The target is an abasic site processing protein, possibly a single domain of it. Its site combines a stretch of strands and turn, offering aromatic surface and exposed backbone, with a neighboring patch of hydrophobic and acidic side chains.

Target sequence: MCYHVGSPSKSELKNKLPKKKIYYPNENEIFHISGFTRPYLPVTLNKDSDSVIEARWKLIPGWVKNETEAGKYANTLNAEAESIFEKASYKNYILNNRGLLYVTGFYEPHKVVGKKESENYFIYAPKREIISLGILYSYFTDQETGETYPTFSVITTAANELLEEVHNEKKRMPLVIPEDSRDAWLFAQGKDEIKQLMIPYPMELNAHQVYRVTGDRTGNTNRPDIQKPWSGQTSLF

The binder is a nanobody that starts as: QVQLQESGGGLVQAGGSLRLSCAASGSLFGVIAMTWYRQAPGKQREWVATMIVDGSTIYASSVEGRFTLSRDNAKNTVYLQMNSLKPEDTAVYYCNLRRRFSKYWGQGTQVTVSS

Numbering is sequential along each chain, not by an antibody scheme. Initially, the binder's CDR1 and CDR2 meet target Y139, its framework Y37 hydrogen-bonds to the backbone of target T145 and G146, and its CDR3 forms salt bridges with target D48 and E147.

All structures and outcomes here reflect a computational model's view of the interface, not laboratory measurements. Each mutant is made from, and compared with, the best binder so far, called the parent sequence.

## Mutant 1: I58N

In CDR2, I58 rests against target Q143. Does a polar asparagine suit that neighbor?

Result: The predicted effect is negative, and the parent sequence stays. No reliable pose emerges, but isoleucine's nonpolar bulk may matter even beside a polar residue.

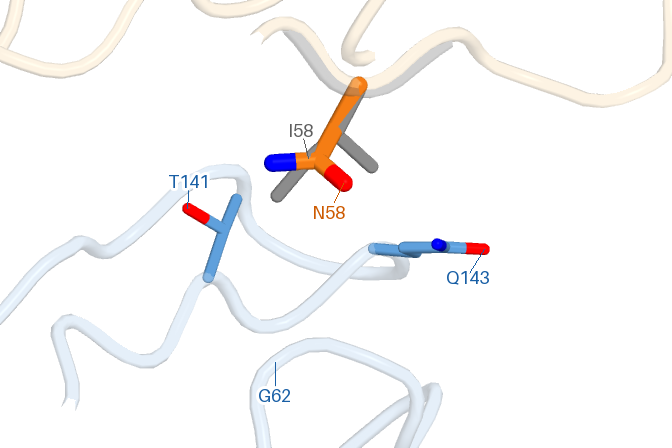
I58N near target G62, T141 and Q143, with the old side chain gray, the new one orange and target residues blue. Only one of the repeated predictions is pictured each time, with dashes for its possible hydrogen bonds; only those that persist from model to model count as bonds in the text.

## Mutant 2: T50Q and F101Y

Binder T50 grazes target T141, G146 and T148, while F101 in CDR3 lies against target Y23. What happens when both side chains grow?

Result: The pair is computed to be unfavorable and is dropped. The binder cannot be placed with confidence, and neither mutation can be blamed alone.

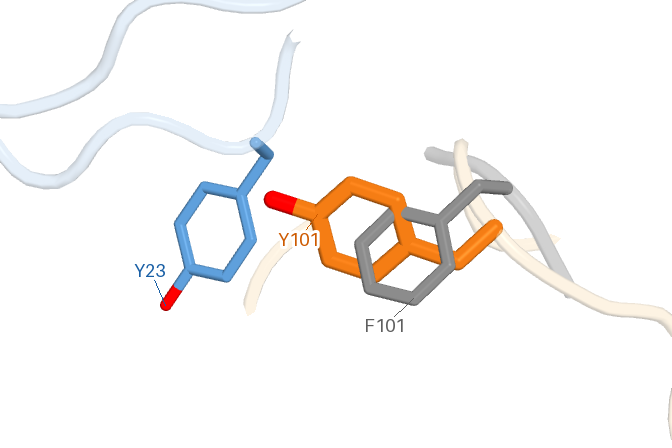
F101Y beside target Y23, overlaid on the parent's pose.

## Mutant 3: I52T

I52 in CDR2 packs against target Y139. Can threonine, also branched but smaller and more polar, stand in?

Result: Predicted affinity decreases, so I52 stays. The pose is uncertain, though poorer hydrophobic cover for the tyrosine ring is a plausible cause.

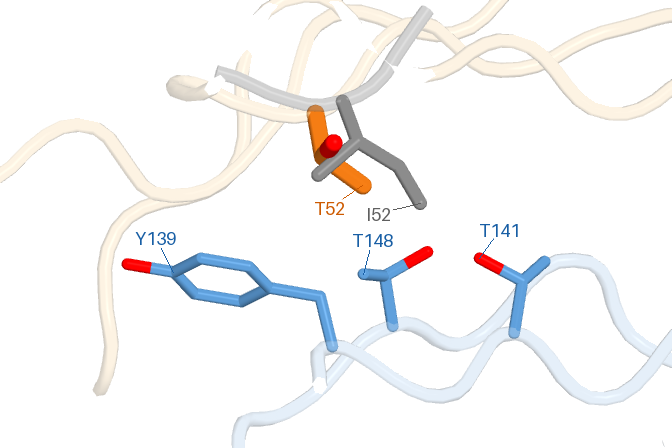
I52T with target Y139, T141 and T148.

## Mutant 4: F101V

Binder F101 contacts another aromatic residue, target Y23. What follows from trading its ring for a compact valine?

Result: This mutant is predicted to bind more tightly and becomes the parent sequence. V101 contacts target E54 instead, suggesting that a smaller residue lets CDR3 settle more comfortably.

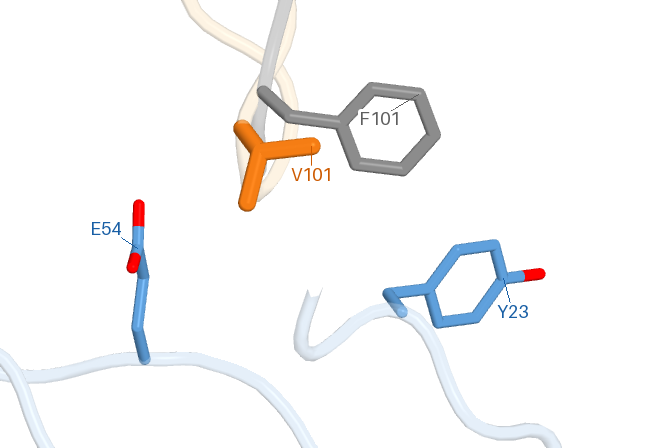
F101V with target Y23 and E54.

## Mutant 5: R98E and R100L

In CDR3, R98 hydrogen-bonds to the backbone of target T148. R100 forms a salt bridge with target D48, hydrogen-bonds to target Y23 and touches target I53. How do an acid and a hydrophobe fare in their places?

Result: The predicted effect is strongly negative, with no dependable pose, and both are discarded. Removing two positive charges and adding a negative one probably suits this acidic surface poorly.

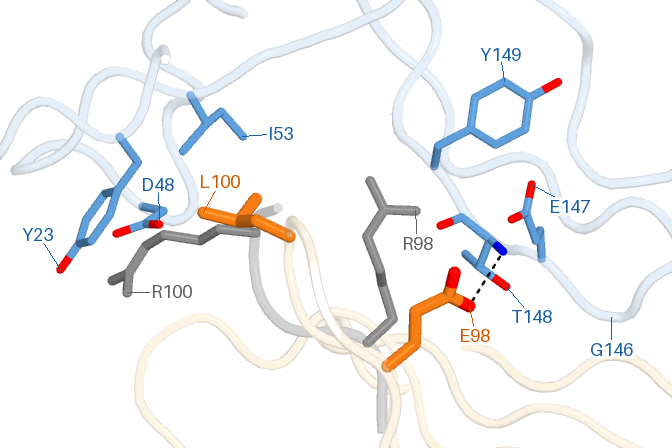
R98E and R100L amid target Y23, D48, I53, E147 and T148.

## Mutant 6: T50R and I58D

Binder T50 lightly brushes target T141 and T148, and I58 now leans on target T141. What do two charged residues do here in CDR2?

Result: They are predicted to be highly damaging and are not kept. Without a trustworthy pose, crowding by arginine and the cost of burying aspartate remain guesses.

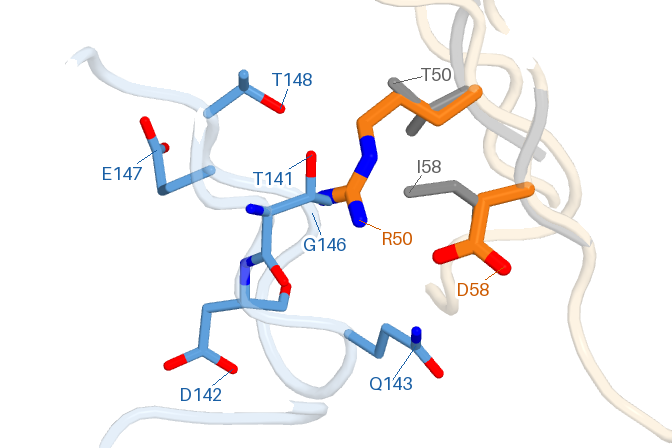
T50R and I58D overlaid on the parent's pose, near target T141, Q143 and T148.

## Mutant 7: I52L and V53W

Binder I52 and V53 share target Y139. How does that ring take to leucine and a bulky tryptophan?

Result: Weaker binding is predicted, and the parent sequence stands. The binder's placement is unresolved, but the original branched pair may fit the ring more closely.

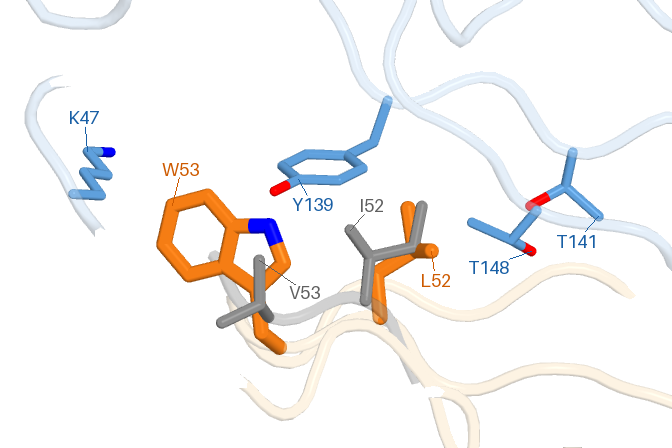
I52L and V53W with target K47, Y139, T141 and T148.

## Mutant 8: A33R and V101Y

A33 in CDR1 sits against target T148, and V101 against target E54. What if both become much larger?

Result: The combination is computed to be very unfavorable and is set aside. No convincing pose is found. Arginine may not fit alanine's space, and tyrosine may undo the benefit of shrinking position 101.

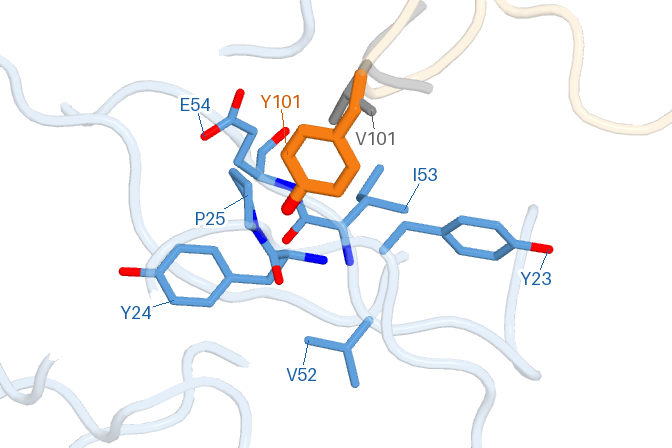
V101Y overlaid on the parent's pose, near target Y23, I53 and E54.

## Mutant 9: F29S and R99Q

F29 in CDR1 now only skims target D48, and R99 in CDR3 has no lasting target contact. Does removing a ring and a charge here matter?

Result: Predicted affinity increases greatly, and both mutations join the parent sequence. Neither new residue touches the target consistently, so contacts do not explain the gain. An effect on loop shape is possible.

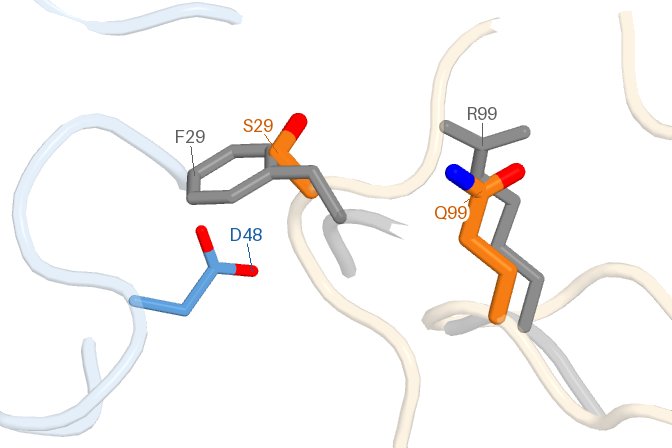
F29S and R99Q with target D48.

## Mutant 10: R98K and V101A

Binder R98 hydrogen-bonds to the backbone of target T148, while V101 meets target E54. What comes of trimming both?

Result: The pair is predicted to be advantageous and is carried forward. K98 keeps the backbone bond and adds a salt bridge to target E147, while A101 hardly reaches target E54. The bridge may explain the gain, though neither mutation is tested alone.

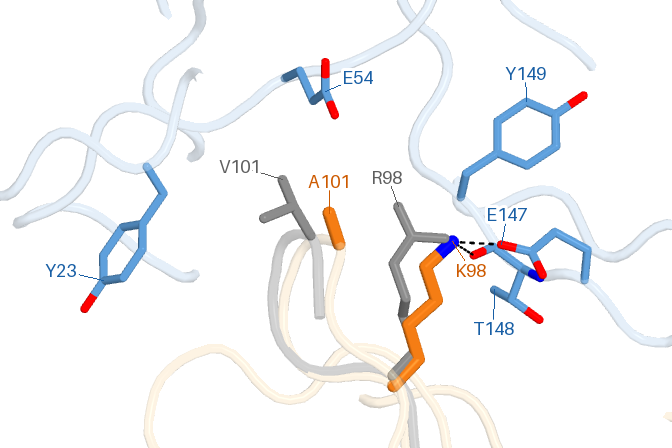
R98K and V101A with target Y23, E54, E147 and T148.

## Mutant 11: R100K

Binder R100 lies across target Y23 and I53, pairs with target D48 and hydrogen-bonds to target S51. Is lysine equivalent here?

Result: Predicted affinity decreases, and arginine stays. K100 preserves the packing and salt bridge but loses the bond to target S51, suggesting that arginine's broad guanidinium group supplies more than charge.

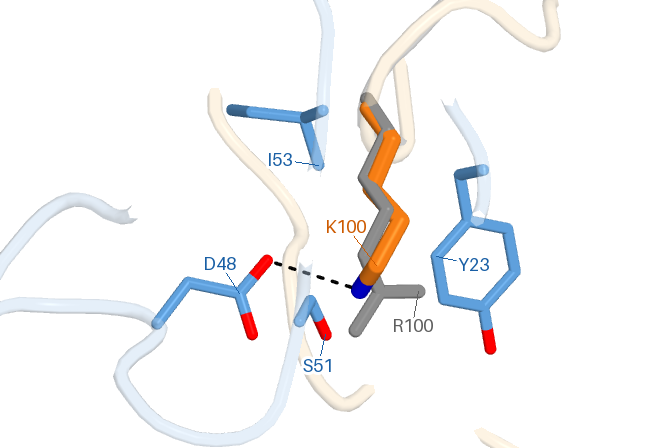
R100K with target Y23, D48, S51 and I53.

## Mutant 12: I58N and A101V

Binder I58 covers target T141 and Q143, and A101 just reaches target E54. How do asparagine and valine behave in this parent sequence?

Result: The computed effect is unfavorable, so neither is retained. N58 trades its packing for a hydrogen bond to target Q143, and V101 presses on target E54. The new bond probably fails to repay the lost packing, although valine may contribute too.

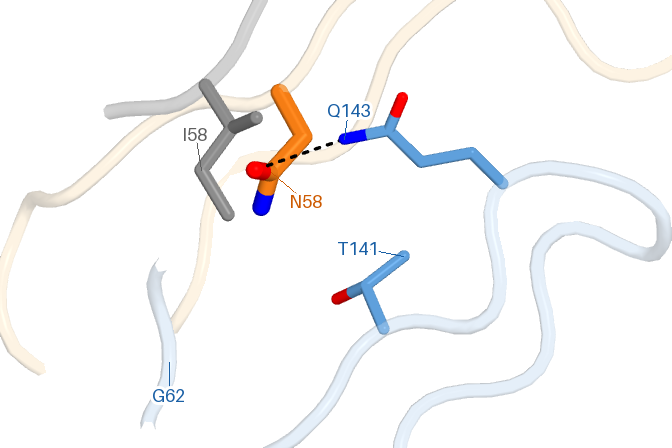
I58N with target G62, T141 and Q143.

## Mutant 13: I52T and A101V

Binder I52 still rests on target Y139, with A101 at the edge of target E54. What if the first shrinks while the second grows?

Result: This mutant is predicted to bind more weakly and is dropped. T52 still meets target Y139, V101 only grazes target E54, and binder T50 gains packing against target T141. Threonine may be a poorer partner for the ring even when contact survives.

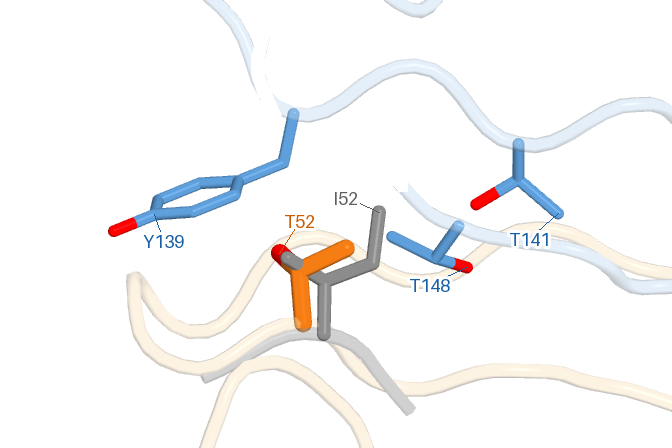
I52T beside target Y139, T141 and T148.

## Mutant 14: T50R and V53I

Binder T50 makes only glancing contact with target T141 and T148, and V53 sits on target Y139. What does extra reach do?

Result: Predicted affinity falls sharply, and the parent sequence is unchanged. I53 stays on target Y139. R50 packs against target T141 and G146 and hydrogen-bonds to target T148 and the G146 backbone. However, binder Y37 loses its packing on target G146 and its backbone bonds to target T145 and G146. Arginine seems to gain its contacts by displacing a more valuable anchor.

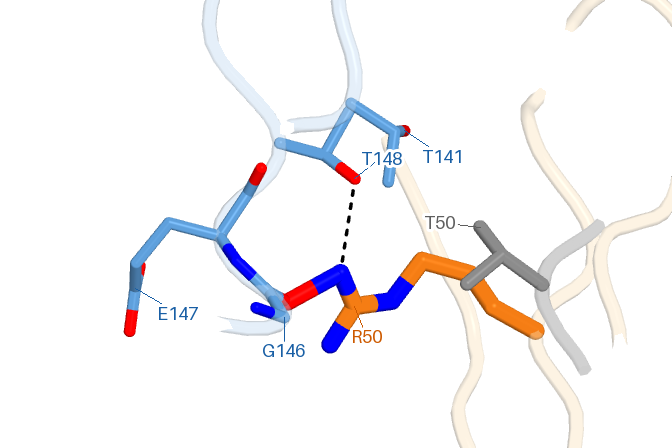
T50R with target T141, G146, E147 and T148.

## Mutant 15: K98R and R100P

Binder K98 engages target E147 and the T148 backbone, while R100 spans target Y23, D48, S51 and I53. Can arginine and a rigid proline fill these roles?

Result: The predicted effect is negative, and both are left behind. R98 keeps the salt bridge but not the backbone bond. P100 retains only the packing on target Y23 and I53, and binder A101 gains contact with target Y23. The missing polar interactions likely outweigh that addition.

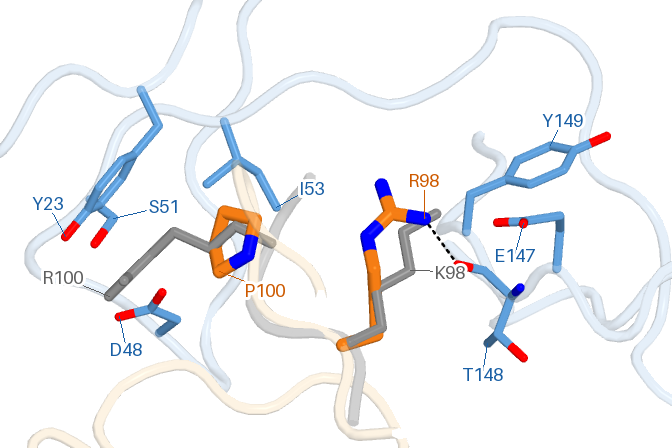
K98R and R100P with target Y23, D48, S51, I53, E147 and T148.

## Mutant 16: G30R

G30 in CDR1 lies just within reach of target D48. What happens with an arginine facing that acid?

Result: The mutation is predicted to be severely damaging, so glycine stays. R30 packs against target D48 and forms a salt bridge with it, which leaves the loss unexplained. Perhaps the loop needs glycine's backbone freedom.

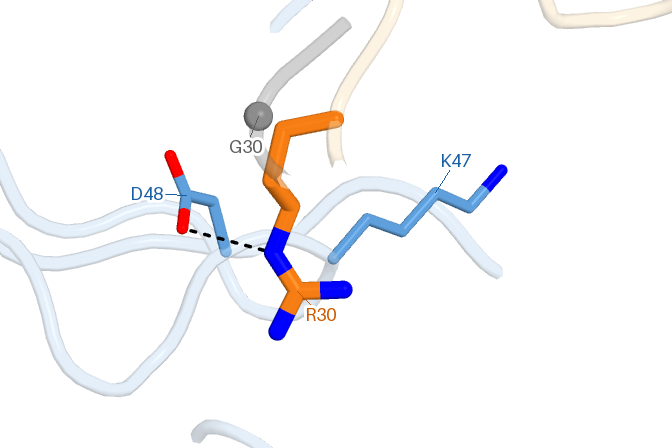
G30R with target K47 and D48.

## What the target wants

The best design is mutant 10, which carries F29S, R98K, R99Q and F101A relative to the start. Its interface is confidently modelled, and it is predicted to bind far more tightly than the starting nanobody.

Final sequence: QVQLQESGGGLVQAGGSLRLSCAASGSLSGVIAMTWYRQAPGKQREWVATMIVDGSTIYASSVEGRFTLSRDNAKNTVYLQMNSLKPEDTAVYYCNLKQRASKYWGQGTQVTVSS

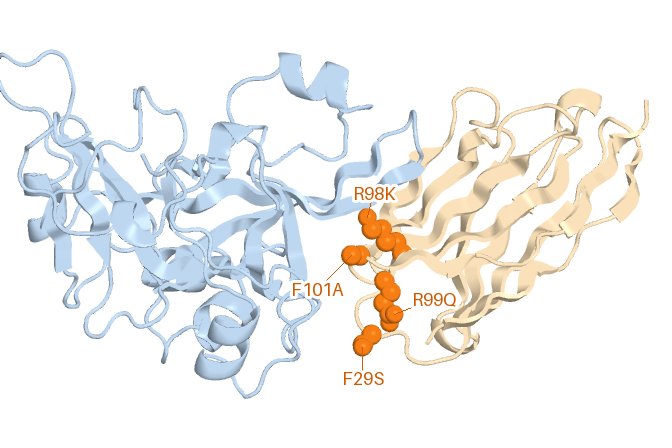
The final complex, with the target pale blue, the binder pale orange and side chains that differ from the start as orange spheres.

The predictions favor branched hydrophobic residues in CDR2: I52 and V53 against target Y139, and I58 against target T141 and Q143. Binder I32, A33 and W47 extend that packing, while Y37 holds the target backbone, apparently helped by a small residue at binder position 50.

In CDR3, they favor positive side chains matched to their partners: lysine at 98, alongside K103, for target E147, and arginine at 100 for target D48 and S51. They also favor a small residue at binder position 101, glycine at 30, and S29 together with Q99.

They argue against polar replacements at binder positions 52 and 58, extra bulk at 50 or 101, and stripping positive charge from 98 and 100. A new hydrogen bond or salt bridge appears worthwhile only when the surrounding interface can accommodate it.